Researcher: The target is an HPt domain-containing protein from Bermanella: MSDWPSQLPGLDINQALTQLGGKKNLYLRLMGMFMDGHAQDAEHIRAAANNQDWTSVYEINHALKGVTGNIAATDLYQLCVALDAKLKQENHDVAEELDQMPGAMAQLLESVETVKNLPAE

The starting nanobody, numbered sequentially along its chain, is: QVQLVESGGGLVQPRGSLRLSCAASGFTSSYLIMSWYRQAPGKEREMVSTIALEFGETNYSDSVKGRFTISRDNAKNTVYLHMNSLKPEDTAVYYCNAGLVPRGPWGQGTQVTVSS

Predicted structure:
């Protein structure tokens, strides 16, 4: 029997597995869907913001918020929530959120890779 | 924007049944996890049941396993909680939430009261 860590940087594994009934393979499938579609979202959000394309920033961030919630990616999720709240108010003073997103994504991607290499039952 | 509206609560006698509904608007395939939570007076909010919408897999807390069933109607974008064999201990406000990160904002919820 192999035990997964309860958390990794930016990833609340215990929260996810508790809600999924301990189904590690299900959690791995959700992570795979995230990696396939969203690993570049922080770069795309920054590029859109640099072009003042706030519609694209909102749309990319809103999707990222949903998918980080699906995998309990808590740090990046909270940044997405903060950015989403500002954009809904047409508040474009978002440098704090945008400056933190690339680091939060990189941290998450490293943690997801670590989980993918853990034994699943 | 995703909006979740809970309904179907009420007053029931012990061993009675209720069906709660969680209607979603603005929900996309990117929101793959739906959960029911409950909060009794003076207690912390606790998970009751979770469904992985795309995969159909379900989970239940030990306190409701065998009595409650979570299900979905994809055509109506609605998730249900079928509650049977209700006990006074099930009295709580019931909430639905999307994803594995159950942090606010929460809706108003729907009150379930099981008479003692």

Modeller: All structures here are computed, and outcomes reflect predicted interface scores, not measured affinities.

Researcher: What does p.Ser29Phe do in the binder's CDR1 loop?

Modeller: The variant is inferior by the score. Ser29 has no lasting contact with the target, and with phenylalanine the complex cannot be modelled reliably, so contacts offer no explanation.

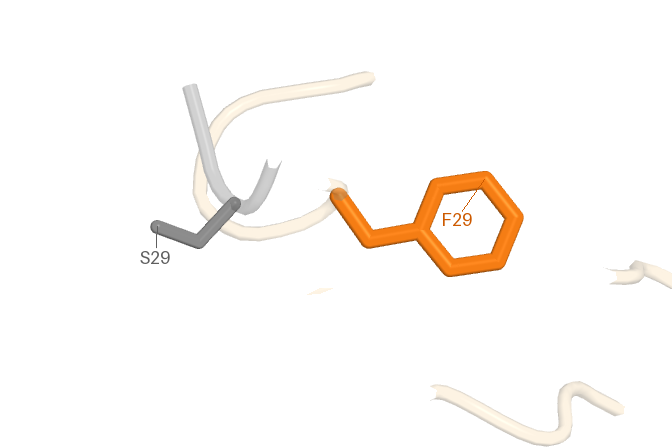
The p.Ser29Phe site, with no target residue near enough to draw; close-ups show old side chains gray, new ones orange and target residues blue. Each close-up shows one of several predicted models, with close polar atoms joined by dashes; the description keeps to bonds found in a majority of the models.

Researcher: And p.Ile33Val in CDR1 with p.Ala52Val in CDR2?

Modeller: That pair is far superior by the score and becomes the parent sequence. Ile33 lies against target Leu30, whereas the shorter valine meets target Asn70. Position 52 goes from resting on target Leu26 to grazing Leu20, Leu26 and Leu30. Binder Gly26 and Tyr31 gain hydrogen bonds to target His62, and binder Ser30 to target Ala63. Redistributing hydrophobic bulk may seat CDR1 better, though neither mutation can be credited alone.

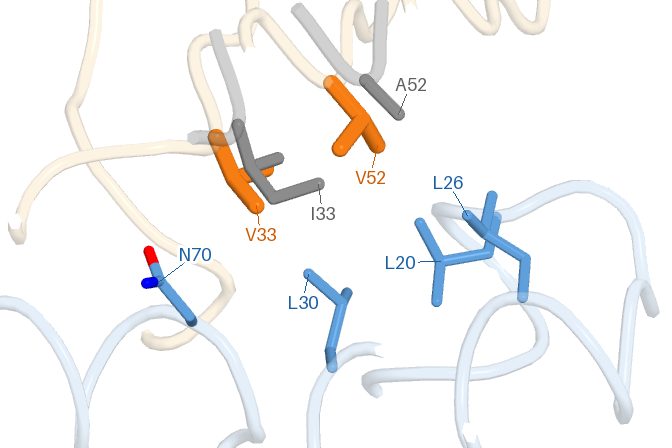
Mutations p.Ile33Val and p.Ala52Val, with target Leu20, Leu26, Leu30 and Asn70.

Researcher: What about p.Ser30Gly in CDR1?

Modeller: By the score it is inferior. Glycine keeps the backbone hydrogen bond to target Asn70 but has no hydroxyl for the backbone of target Ala63. Neighbouring binder Tyr31 also lets go of target His62, suggesting that serine helps steady this loop.

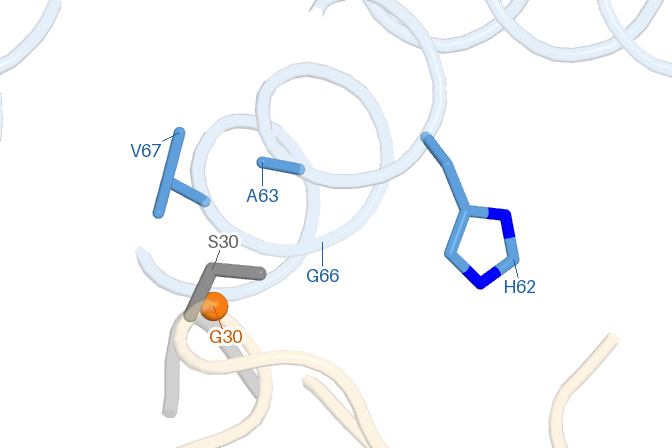
Mutation p.Ser30Gly, with target His62, Ala63, Gly66 and Val67.

Researcher: Suppose we combine p.Ser35Trp in CDR1, p.Thr50Ile in CDR2 and p.Gly99Arg in CDR3.

Modeller: The result is far inferior by the score. In the parent sequence, Ser35 hydrogen-bonds to target Gln19, and Thr50 and Gly99 brush the same glutamine. The variant has no dependable binding arrangement, so crowding around it by larger side chains is only an inference.

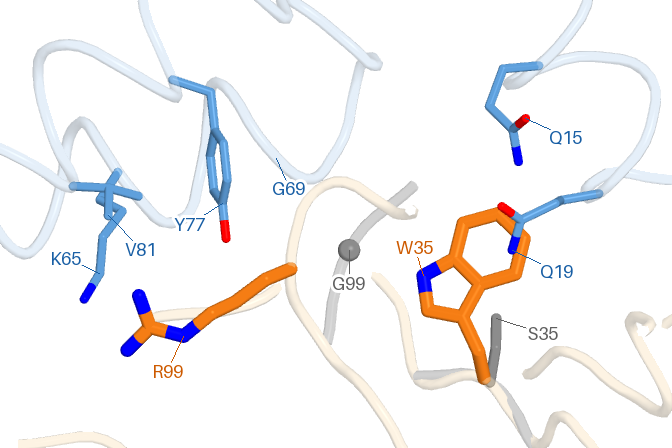
Mutations p.Ser35Trp and p.Gly99Arg laid onto the earlier design's pose, with target Gln15, Gln19, Lys65, Gly69, Tyr77 and Val81.

Researcher: How do p.Ser29Phe and p.Ser30Gly fare alongside p.Arg103Ser in CDR3?

Modeller: They come out about level, and the parent sequence stays. Position 29 remains uninvolved, and Gly30 loses the serine's contacts with target Ala63 and Asn70. Ser103, however, hydrogen-bonds to target Gln78, which arginine only skims. That may offset the CDR1 losses.

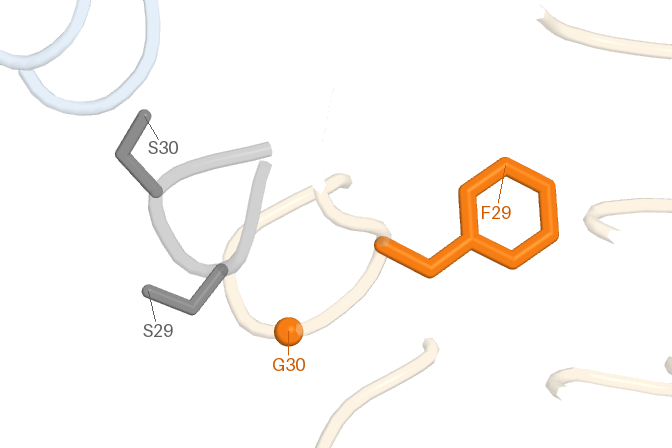
Mutations p.Ser30Gly and p.Ser29Phe, with the old binder laid onto the new pose and no target residue near enough to draw.

Researcher: What happens with p.Leu32Glu in CDR1 and p.Glu57Asp in CDR2?

Modeller: This variant is inferior by the score. Glu32 keeps the leucine's backbone bond to target Asn70, but sets a charge against hydrophobic target Met33. Asp57, a carbon shorter than glutamate, loses the salt bridge to target Lys23. Either could be costly, and CDR1 also gives up hydrogen bonds to target His62 and Ala63.

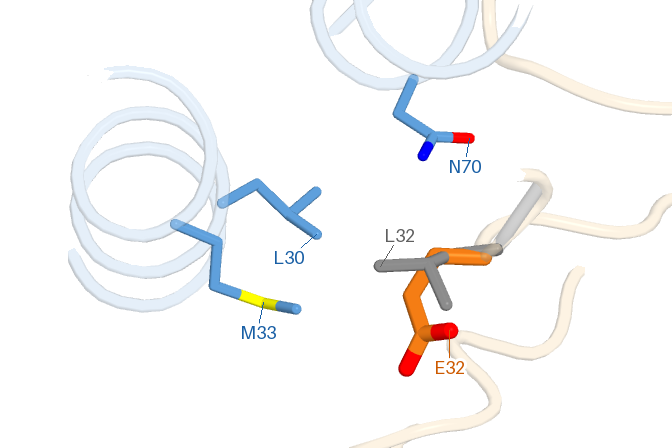
Mutation p.Leu32Glu, with target Leu30, Met33 and Asn70.

Researcher: And p.Tyr31Ser in CDR1 with p.Glu54Lys in CDR2?

Modeller: The score is essentially unchanged, so neither is kept. Tyr31 hydrogen-bonds to target His62 and covers Lys65 and Gly66, while serine only grazes target Gly66 and Asn70. Lys54 lies more fully against target Met33 than glutamate does. Either the tyrosine matters less than it appears to, or the lysine compensates.

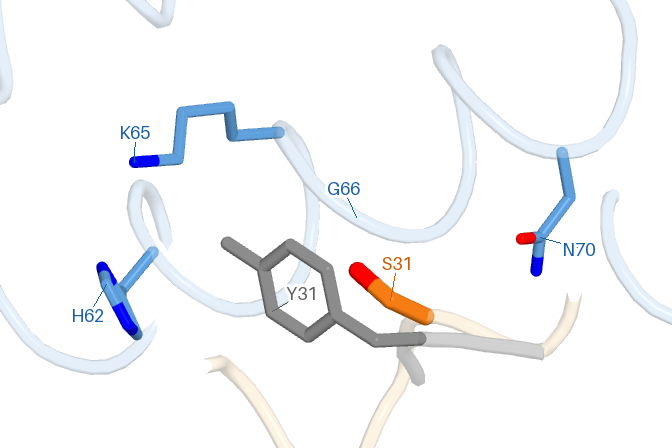
Mutation p.Tyr31Ser, with target His62, Lys65, Gly66 and Asn70.

Researcher: What does p.Ser29Phe do alone in the current parent sequence?

Modeller: It proves inferior by the score. Neither side chain engages the target, yet CDR1 loses hydrogen bonds to target His62 and Ala63. The effect is probably indirect, through loop shape.

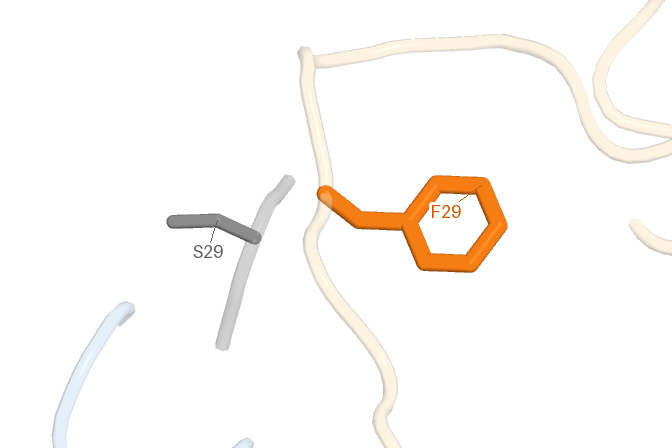
Mutation p.Ser29Phe, with the old binder laid onto the new pose and no target residue near enough to draw.

Researcher: Take p.Thr28Met and p.Tyr31Ile in CDR1, plus p.Val101Lys in CDR3.

Modeller: Together they are inferior by the score. Met28 loses the threonine's faint contact with target His62, and Ile31 cannot reproduce the tyrosine's hydrogen bonds there. Val101 rests on target Ala72, Thr74 and Tyr77. Lysine keeps only Tyr77 of these, adding a backbone bond to target Gln19, so this patch may prefer a nonpolar partner.

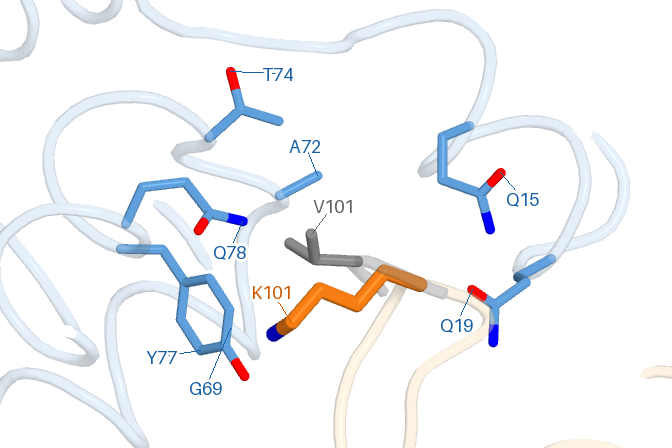
Mutation p.Val101Lys, with target Gln15, Gln19, Gly69, Ala72, Thr74, Tyr77 and Gln78.

Researcher: What of p.Tyr31Arg, p.Thr58Val and p.Leu100Phe, one in each CDR?

Modeller: By the score, that variant is far inferior. Arg31 abandons target His62, and Val58 loses the threonine's backbone bond to target Lys23. Leu100 nestles among target Ala16, Gln19, Leu20, Asn70 and Ala72, and phenylalanine extends those contacts to target Leu30 and Ile71. Touching more is evidently not enough, though the blame cannot be divided.

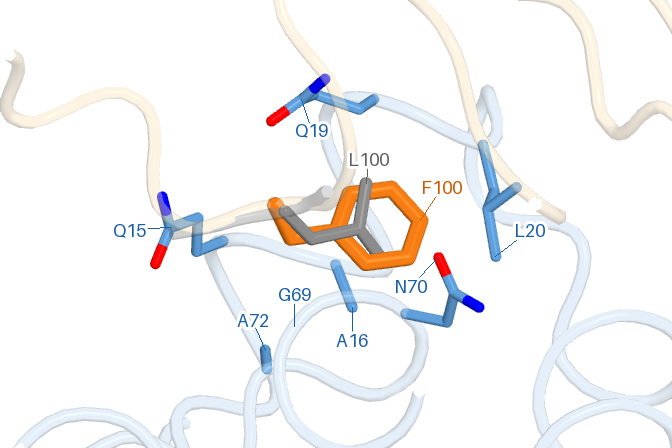
Mutation p.Leu100Phe, with target Gln15, Ala16, Gln19, Leu20, Gly69, Asn70 and Ala72.

Researcher: And p.Gly26Leu with p.Ser30Ile, both in CDR1?

Modeller: The pair is inferior by the score. Leu26 lacks the glycine's backbone bond to target His62. Ile30 sits against target Ala63 and Val67 but has no hydroxyl to bond with, and binder Tyr31 leaves target His62. The added hydrophobic contact seems not to repay the polar losses.

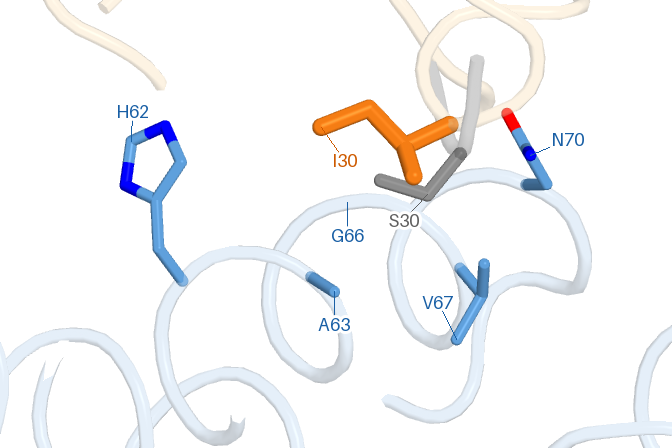
Mutation p.Ser30Ile, with target His62, Ala63, Gly66, Val67 and Asn70.

Researcher: How about p.Leu32Tyr and p.Ser35Lys in CDR1, with p.Gly99Ser in CDR3?

Modeller: These leave the design far inferior by the score. No trustworthy complex emerges, so the new contacts are unknown. Each side chain grows, Leu32 beside target Met33 and Asn70, and Ser35 and Gly99 beside target Gln19. Lack of room is plausible.

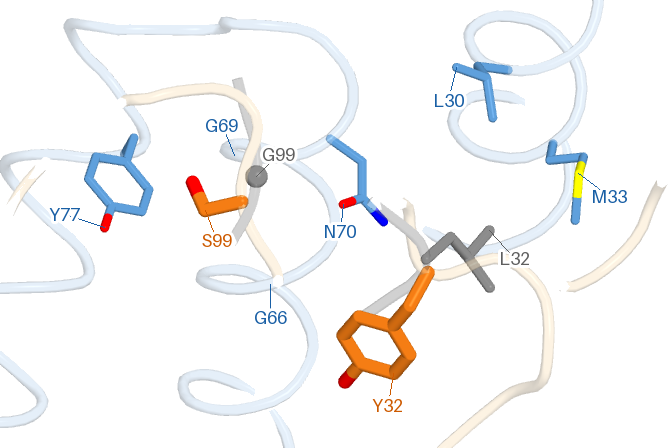
Mutations p.Leu32Tyr and p.Gly99Ser, with target Leu30, Met33, Gly66, Gly69, Asn70 and Tyr77.

Researcher: What if p.Ser30Gly accompanies p.Glu57Asp and p.Asn59Pro in CDR2?

Modeller: The score marks this variant as far inferior. Gly30 trades target Ala63 for a backbone bond to Val67, and Asp57 again misses target Lys23. Asn59 hydrogen-bonds to the backbone of target Thr18 and Gln19, whereas proline, with no donor, merely leans on target Leu20. Losing polar anchors in both loops probably adds up.

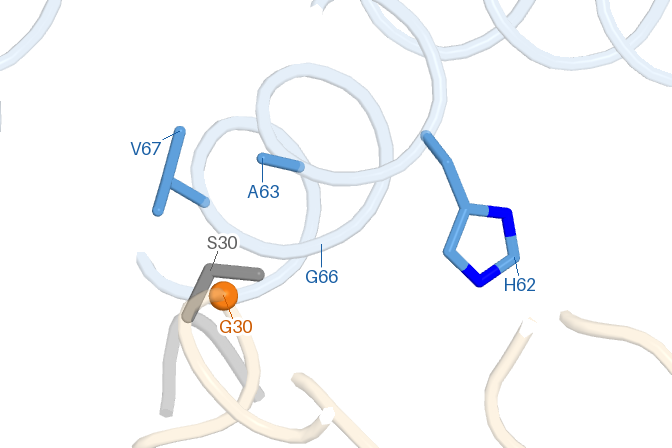
Mutation p.Ser30Gly, with target His62, Ala63, Gly66 and Val67.

Researcher: Consider p.Val101Leu, p.Pro102Lys and p.Arg103Ser, all in CDR3.

Modeller: This set is superior by the score and becomes the parent sequence. Leu101 offers a larger nonpolar side chain to the same target Ala72, Thr74 and Tyr77. Lys102 lies against target Gln15 as proline does, and Ser103 brushes target Tyr77 and Gln78. CDR3 may fit more comfortably, but no single cause stands out. The gain comes despite binder Ser30 and Tyr31 losing their hydrogen bonds to target Ala63 and His62, so those look dispensable.

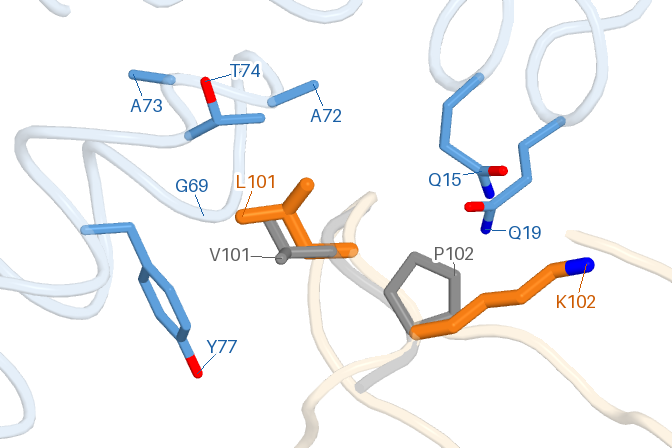
Mutations p.Val101Leu and p.Pro102Lys, with target Gln15, Gln19, Gly69, Ala72, Ala73, Thr74 and Tyr77.

Researcher: What do p.Val52Tyr and p.Phe55Ile do in CDR2?

Modeller: They are far inferior by the score. Tyr52 adds target Leu30 to the valine's contact with Leu26. But where Phe55 spreads across target Leu26, Arg29 and Met33, isoleucine hardly reaches the first two and misses the methionine. That surface may need the broad ring, or tyrosine may be too bulky at 52.

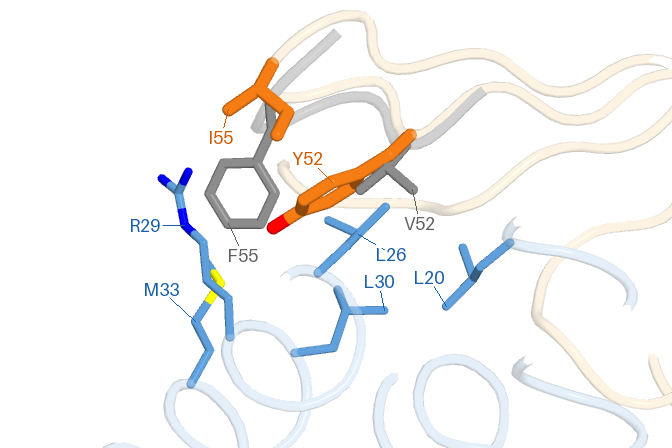
Mutations p.Val52Tyr and p.Phe55Ile, with target Leu20, Leu26, Arg29, Leu30 and Met33.

Researcher: And p.Leu32Asn by itself in CDR1?

Modeller: It is superior by the score and is carried into the parent sequence. Asparagine gives up the leucine's packing against target Leu30, Met33 and Asn70, keeping the backbone bond to Asn70. Binder Val33 now both touches that residue and bonds to it through its backbone, while binder Leu100 reaches target Ile71. A compact, neutral residue may let its neighbours settle closer.

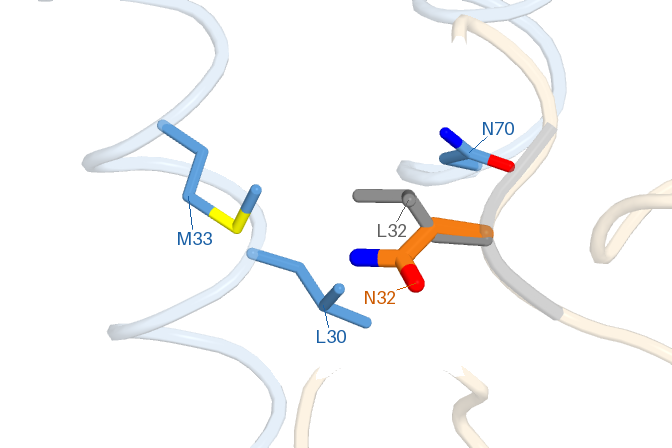
Mutation p.Leu32Asn, with target Leu30, Met33 and Asn70.

Researcher: What about p.Gly99Lys and p.Leu101Lys in CDR3?

Modeller: By the score, the pair is far inferior. Lys99 presses against target Gly69 and Tyr77, where glycine only skims the surface. Lys101 forms a salt bridge with target Asp12 but leaves Ala72 and Tyr77, and binder Val33 loses its bond to target Asn70. The new charge pair apparently cannot make up for the disturbed fit.

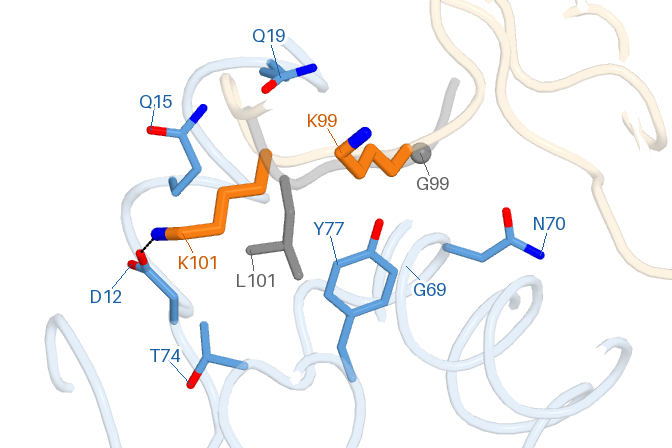
Mutations p.Leu101Lys and p.Gly99Lys, with target Asp12, Gln15, Gln19, Gly69, Asn70, Thr74 and Tyr77.

Researcher: How does p.Ser35Lys fare with p.Glu54Ser in CDR2 and p.Asn97Phe in CDR3?

Modeller: The variant ends up far inferior by the score. Lys35 still hydrogen-bonds to target Gln19 and Ser54 still meets target Met33, while Phe97 loses the asparagine's light touch on Gln19. Binder Thr50 slips off that glutamine, and binder Leu100 off target Ala72. Extra bulk may distort the site even though the hydrogen bond survives.

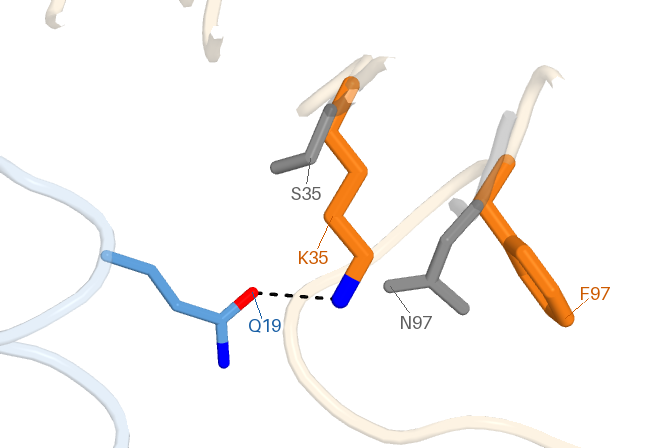
Mutations p.Ser35Lys and p.Asn97Phe, with target Gln19.

Researcher: And p.Ser35Leu in CDR1 with p.Leu100Val in CDR3?

Modeller: That combination is far inferior by the score. Leu35 touches target Gln19 but cannot hydrogen-bond to its amide. Val100 keeps the backbone bond to target Gly69 but falls short of Leu20, Asn70 and Ile71. Both losses could contribute.

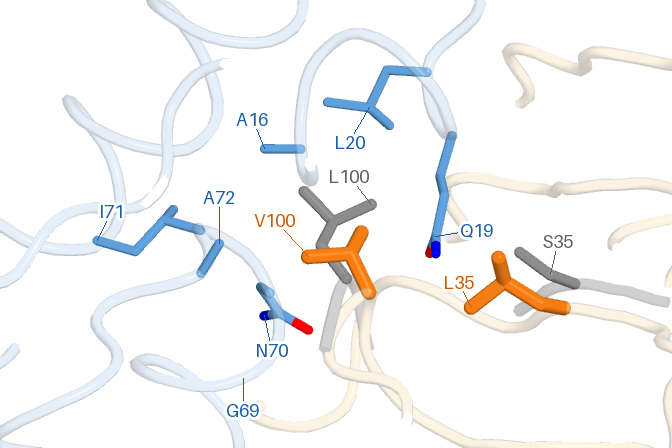
Mutations p.Leu100Val and p.Ser35Leu, with target Ala16, Gln19, Leu20, Gly69, Asn70, Ile71 and Ala72.

Researcher: Which design is best overall?

Modeller: The one carrying p.Leu32Asn, p.Ile33Val, p.Ala52Val, p.Val101Leu, p.Pro102Lys and p.Arg103Ser. It is far superior to the start by the score, with a confidently predicted interface.

Its sequence is: QVQLVESGGGLVQPRGSLRLSCAASGFTSSYNVMSWYRQAPGKEREMVSTIVLEFGETNYSDSVKGRFTISRDNAKNTVYLHMNSLKPEDTAVYYCNAGLLKSGPWGQGTQVTVSS

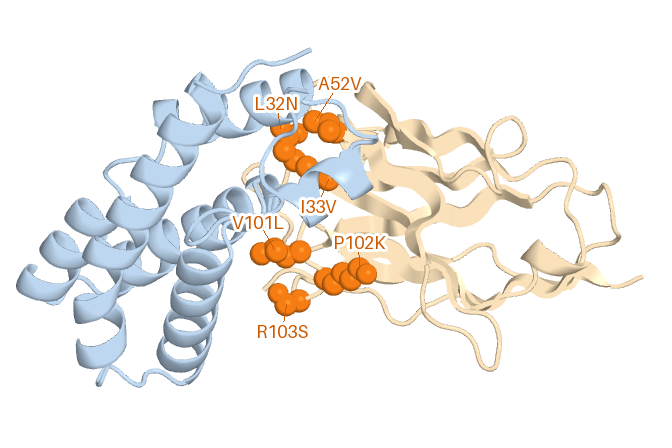
The final complex, with the target pale blue, the binder pale orange and side chains that differ from the start as orange spheres.

Researcher: What does this target want from a binder?

Modeller: The predictions favor small residues around target Gln19: binder Ser35 and Thr50 for hydrogen bonds, Gly99 for room, and Asn59 to bond with the target backbone. Target Asn70 is held by the backbone of binder Ser30, Asn32 and Val33, with asparagine preferred over leucine at 32.

They also favor hydrophobic side chains of matching size. Binder Leu100 fits among target Ala16, Leu20, Ile71 and Ala72, and binder Leu101 covers target Thr74 and Tyr77. Binder Val52 and Phe55 lie on target Leu26, with the ring extending to Arg29 and Met33. At the edges, binder Glu57 has the length to pair with target Lys23, and binder Ser103 bonds to target Gln78.

They disfavor phenylalanine at binder position 29 and, on its own, glycine at 30. Variants with larger residues at 35 or 99, lysine at 101, aspartate at 57, proline at 59, or a replacement for Phe55 or Leu100 also fare worse, although those mutations always come with others, so each individual warning is tentative.